# Reshaping a nanobody against a bacterial nucleotidyl transferase domain

Our target was a bacterial polymerase nucleotidyl transferase domain-containing protein: MDIPDTKRKALEIFISKLKAEVGDKLLGIYLFGSTAKGEVTPQSDIDVLVVYSDMAEEELLKVISDIGFQIACDLGELIEPVVMSKEEYESSLGSSPFLWEVLRFGVPLFTKRK

We started from this nanobody: QVQLQESGGGLVQPGGSLRLSCAASGSVSSIAFMGWYRQDPGKGRELVALINSDGITRYAGSVKGRFTISRDNAKNTVYLEMSSLKPEDTAVYYCNAYAWGGSKIAGSFWGQGTQVTVSS

Co-folded model of the target and the binder:
Amino acid sequence: MDIPDTKRKALEIFISKLKAEVGDKLLGIYLFGSTAKGEVTPQSDIDVLVVYSDMAEEELLKVISDIGFQIACDLGELIEPVVMSKEEYESSLGSSPFLWEVLRFGVPLFTKRK
Amino acid sequence: QVQLQESGGGLVQPGGSLRLSCAASGSVSSIAFMGWYRQDPGKGRELVALINSDGITRYAGSVKGRFTISRDNAKNTVYLEMSSLKPEDTAVYYCNAYAWGGSKIAGSFWGQGTQVTVSS
């Protein structure tokens, strides 16, 4: 993945911490936007799609916000998540231009097996 | 859905002080943390200071001991008190808010920037 070192480290921390905090309820993490296309500038944020199940959205957003604060503190990088429940993901597969863009041009960073 | 307005920049002599303000409006209840970044021409944005909803702060090493970030929750405003200013502090200072976009999207919102110039 051809991205700046601090952004790569930020993604690694985000993935690791999110997997640890969300566990089996985490279904996928996808990089998209300018960072996924290699069009990154120093001002670029890091866009990720997080797909999840079986938890309250507010709980997930709190977990993501706490991880985001730690990454900003440690590296100065800002993660910009979009969250999508399993139901939203499945119902959108055939109809969402956003999801088509992410799945076609994005980079899968984590996908739950089985 | 969060709008940020910076103020307080300007020209100051080395050793001087400035106070930057950043007022947030819109979906302010969704803000998880706020902070200040700065950018020299032709360079990337650099973290200066962060503060979260619990009052926990973080400073860049180059400003620690000289700058203080604080917040006024009633006004949804953060402040950066800058003292012992040096020429290398010259930059455009940007306010940042990391927030949910009112529903399920978390993200960053940025102000327009305020110029700080430290020169004799």

The site combined a helical face, including target L61, F69 and A72, with a strand from I79 to M84 and nearby loop residues such as L78. Numbering runs sequentially along each chain, without an antibody scheme. All structures and outcomes here came from computation, not experiment.

## I56L

We begin in CDR2, where I56L left predicted binding about the same. Both isomers rested against target F69, so moving the branch point seemed to matter little. The starting design remained the running best.

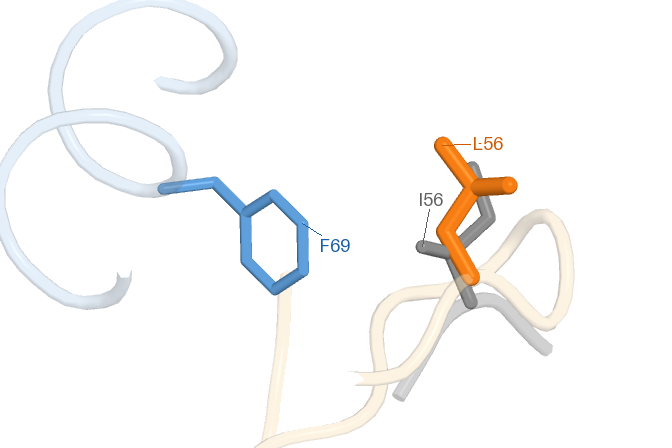
I56L beside target F69, with the old side chain gray, the new one orange and target residues blue. Each close-up shows one of several predicted models, with close polar atoms joined by dashes; the discussion ignores those that don't recur across predictions.

## S108T

The CDR3 swap S108T also ranked level. Serine's backbone had hydrogen-bonded to target E80, whereas threonine leaned on target L78. Binder W100 gained contacts and binder R58 lost a hydrogen bond, perhaps an even trade. Serine stayed.

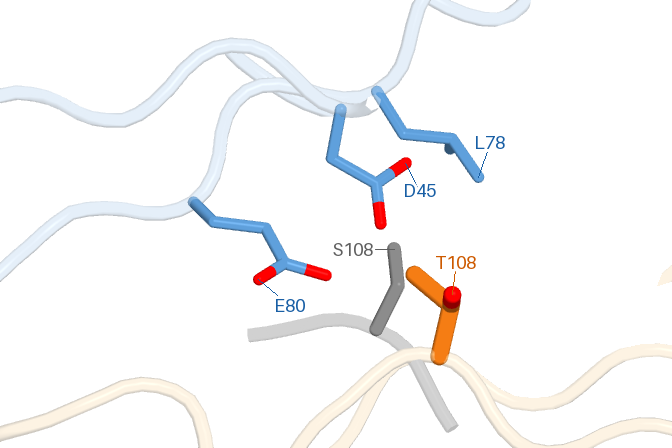
S108T with target D45, L78 and E80.

## G107K

With G107K in CDR3, predicted binding was far stronger, and this variant became the running best. Glycine had grazed target E80 and P81, and lysine only grazed E80, so direct contact explained little. A positive charge near that glutamate, or a less flexible loop, may have helped. Elsewhere, binder D54 gained a salt bridge to target K62, while also nearing the like-charged D66.

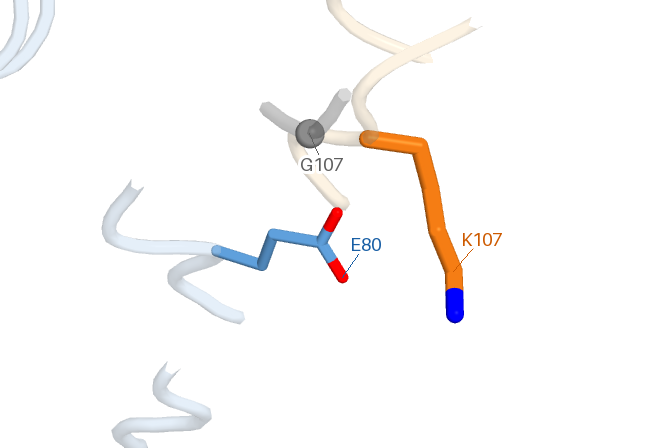
G107K near target E80.

## W100Y and K107G

Pairing W100Y with K107G in CDR3 ranked far worse. Tryptophan had covered target L61, I64, P81 and V83 and hydrogen-bonded to S65; tyrosine reached only L61. The swap at 107 also undid the earlier gain, so tyrosine could not take the blame alone. Neither was kept.

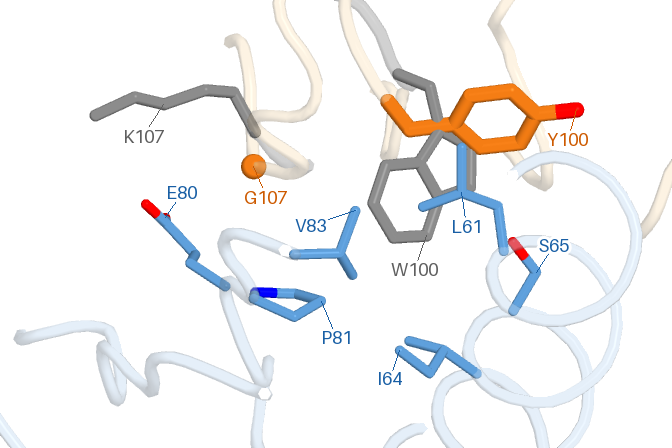
W100Y and K107G with target L61, I64, S65, E80, P81 and V83.

## Y98I and I105F

Two more CDR3 swaps, Y98I and I105F, together made no real predicted difference and were set aside. Position 98 traded a hydrogen bond to the backbone of target I79 for nonpolar contact with L78. Position 105 touched target V82 either way.

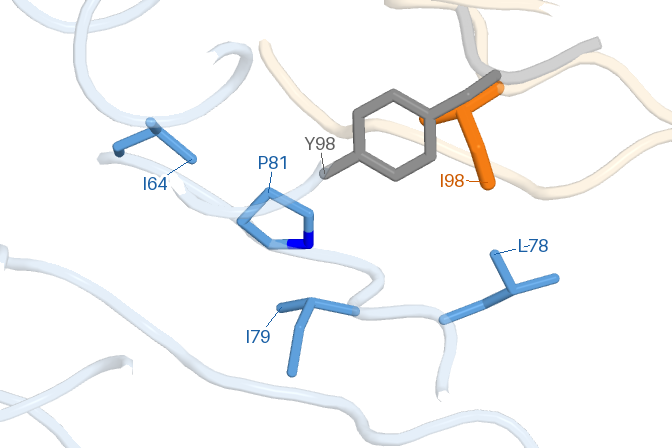
Y98I among target I64, L78, I79 and P81.

## K104G

K104G, in CDR3, was predicted to bind more weakly and was dropped. Lysine had formed salt bridges with target E57 and E88 and lain against V83. Glycine retained only the backbone hydrogen bond to V83, suggesting that this acidic corner rewarded a long, positive side chain.

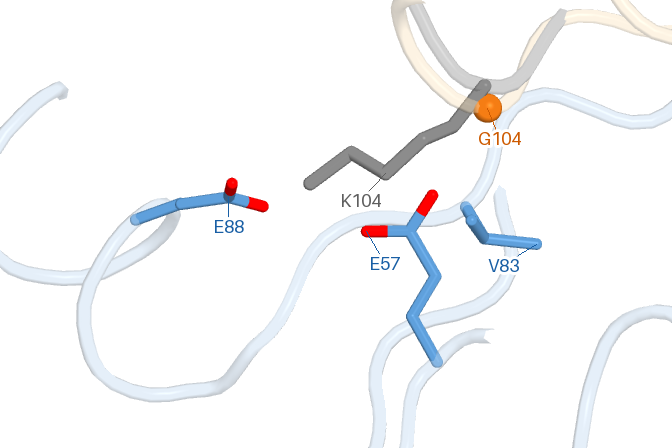
K104G with target E57, V83 and E88.

## K107R

K107R came out even in the prediction. Arginine made fuller contact with target E80 than lysine had, to no apparent benefit. Either positive residue seemed to serve, and lysine stayed.

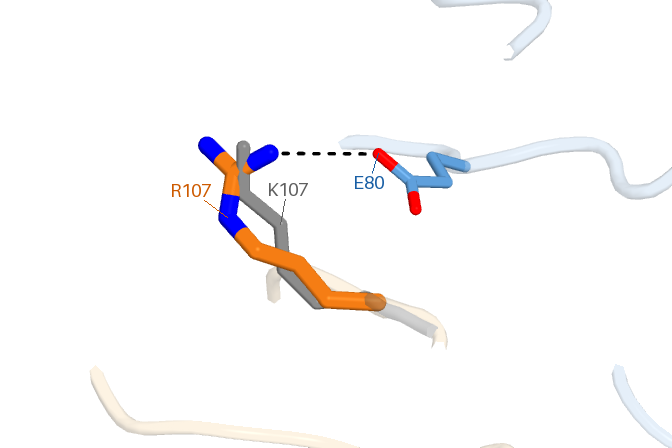
K107R next to target E80.

## I51L

Back in CDR2, I51L hardly moved the ranking and was not adopted. Both residues merely brushed target F69, as you might expect at the margin of an interface.

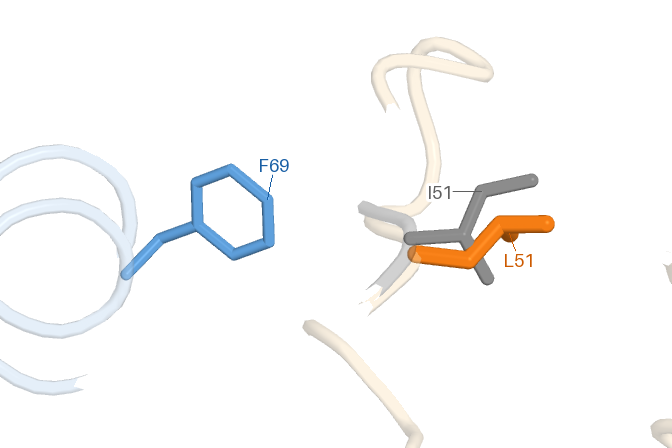
I51L near target F69.

## Y98Q

Y98Q brought a large predicted loss. Glutamine preserved the hydrogen bond to target I79 and added contact with L78, so the contacts alone did not explain it. Perhaps a polar amide was costly in these greasy surroundings. Tyrosine stayed.

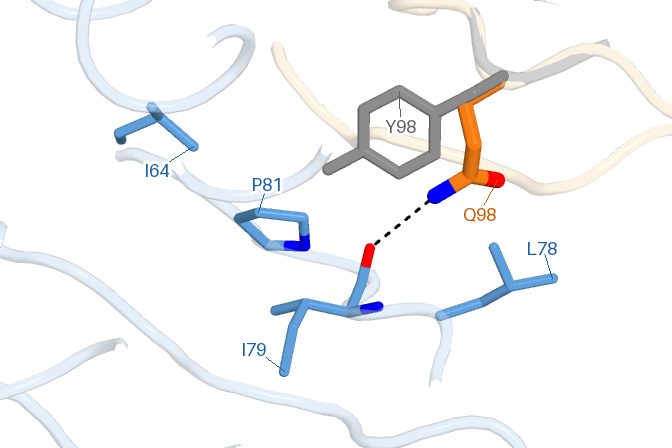
Y98Q among target I64, L78, I79 and P81.

## Y98D

At the same position, Y98D also fell far behind in the prediction. Tyrosine had bonded to target I79, but with aspartate the modelled pose was too uncertain to read. Burying a charge there would plausibly be unfavorable, and the swap was discarded.

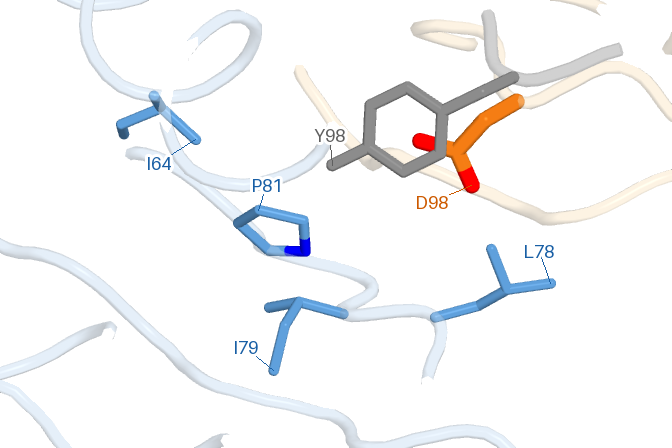
Y98D with target I64, L78, I79 and P81.

## Y98M and A106L

The CDR3 pair Y98M and A106L ranked better and became the running best. Methionine gave up the hydrogen bond to target I79 and settled against L78. Leucine, like alanine, touched target P81 and paired with its backbone, while binder S108 gained a hydrogen bond to target E80. A better nonpolar fit was plausible, but neither swap was tested alone.

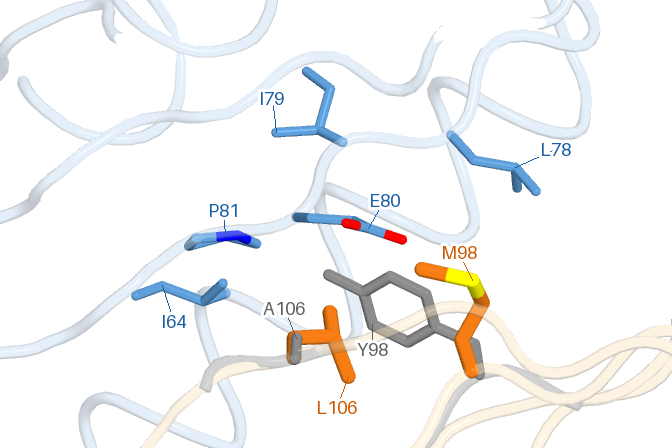
Y98M and A106L with target I64, L78, I79, E80 and P81.

## W100V

Predicted binding was far weaker with W100V, which was rejected. Tryptophan had spanned target L61, I64 and V83 and hydrogen-bonded to S65; valine held no lasting contact. This time the position changed alone, so we could infer that the large indole ring mattered.

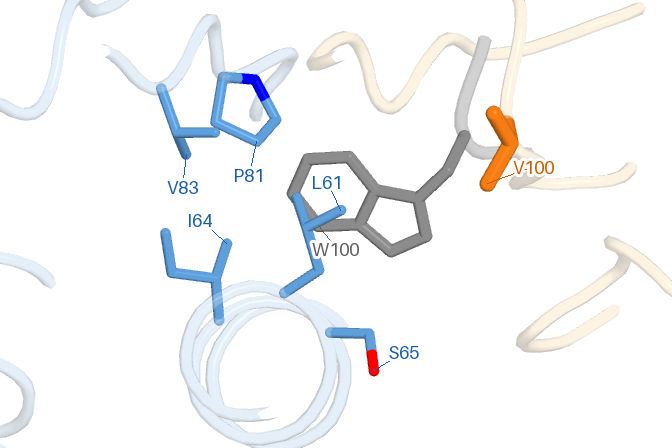
W100V with target L61, I64, S65, P81 and V83.

## I105T

I105T gave a predicted gain and took over as the running best. Threonine sat against target V82 just as isoleucine had, and framework residue R45 gained a salt bridge to target D45. The local contacts offered no clear reason, though a smaller, more polar residue may have suited this spot.

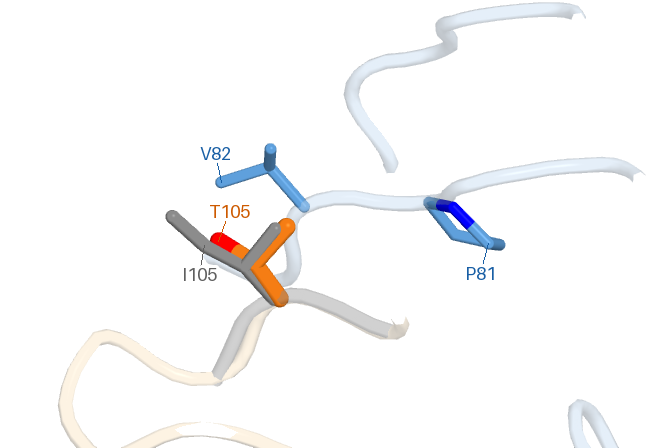
I105T beside target P81 and V82.

## W100Y and K104H

Combining W100Y with K104H ranked far worse, and neither was carried forward. Tyrosine again reached only target L61. Histidine, usually uncharged, replaced the salt bridges to target E57 and E88 with a hydrogen bond to E57. Either change could have contributed.

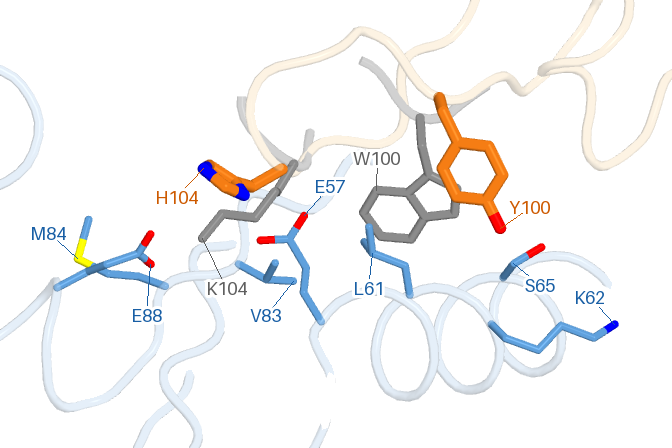
W100Y and K104H with target E57, L61, S65, V83 and E88.

## K104R

With K104R, predicted binding held steady. Arginine preserved both salt bridges and the backbone pairing with target V83, supporting the idea that charge and reach were what counted. Lysine remained.

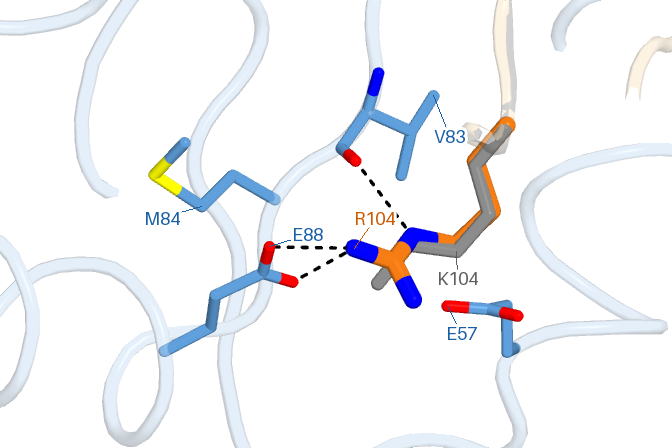
K104R with target E57, V83, M84 and E88.

## S108Y

S108Y was predicted to bind much more weakly and was dropped. By now, serine's side chain hydrogen-bonded to target D45 and E80. Tyrosine lost those bonds and lay across target L78, I79 and E80, while binder M98 lost L78 and the binder's R45 salt bridge disappeared. The ring probably crowded this corner.

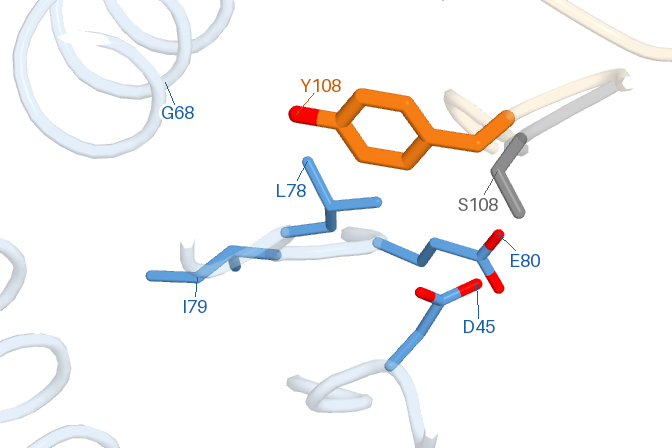
S108Y with target D45, L78, I79 and E80.

## F33I

In CDR1, F33I came out behind in the prediction. Phenylalanine had covered target G68, F69, A72 and L78, whereas isoleucine touched only F69. Polar contacts from binder R45 and S108 also vanished. Reduced coverage may have contributed, and phenylalanine stayed.

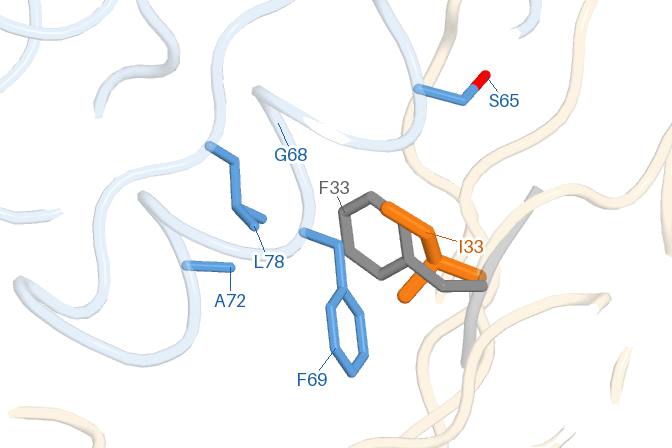
F33I with target G68, F69, A72 and L78.

## F33S and S103R

F33S, together with S103R in CDR3, ranked about the same as the running best and was not adopted. Serine, too, reached only target F69. Position 103 went from skimming target V82 to skimming V82 and V83. Arginine may have offset a loss at 33, but the contacts did not show how, so we could not call phenylalanine indispensable.

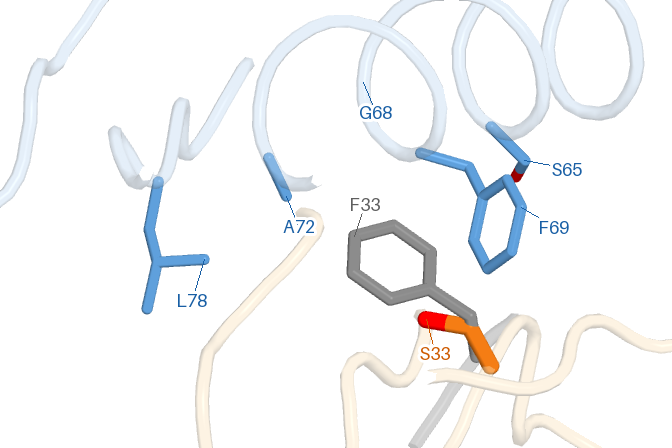
F33S with target G68, F69, A72 and L78.

## The resulting design

The overall best carried Y98M, I105T, A106L and G107K, all in CDR3. It ranked far better than the start, and its interface was modelled with confidence.

Its sequence was: QVQLQESGGGLVQPGGSLRLSCAASGSVSSIAFMGWYRQDPGKGRELVALINSDGITRYAGSVKGRFTISRDNAKNTVYLEMSSLKPEDTAVYYCNAMAWGGSKTLKSFWGQGTQVTVSS

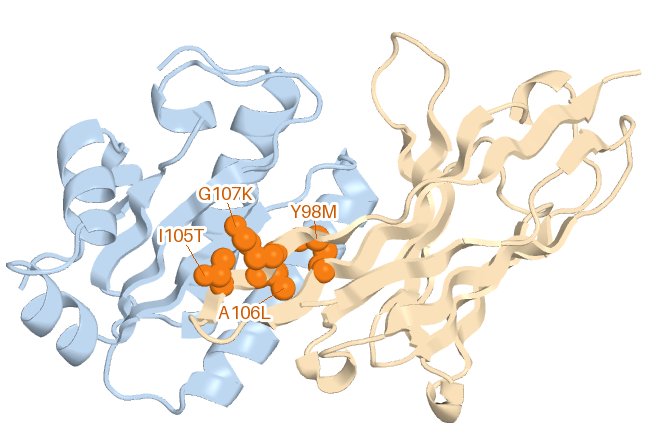
The final complex, target pale blue and binder pale orange, with side chains that differ from the start as orange spheres.

## What this target wants

So what did the predictions favor? Along the target strand, they favored CDR3 backbone pairing with P81 and V83, supported by the right side chains. That meant tryptophan at binder 100, over target L61, I64 and V83, and lysine or arginine at 104, reaching target E57 and E88. Position 107 preferred a positive residue to glycine, and 108 suited a small hydroxyl residue near target D45 and E80.

Binder 98 did best with methionine against target L78, alongside leucine at 106, and threonine was favored at 105. On the helical face, binder F33 and the CDR2 residues L50 and I56 covered the patch around target F69, with phenylalanine the safer choice at 33.

The predictions argued against glutamine or aspartate at 98, shrinking 100, removing the charge at 104, returning glycine to 107, and placing a bulky ring at 108.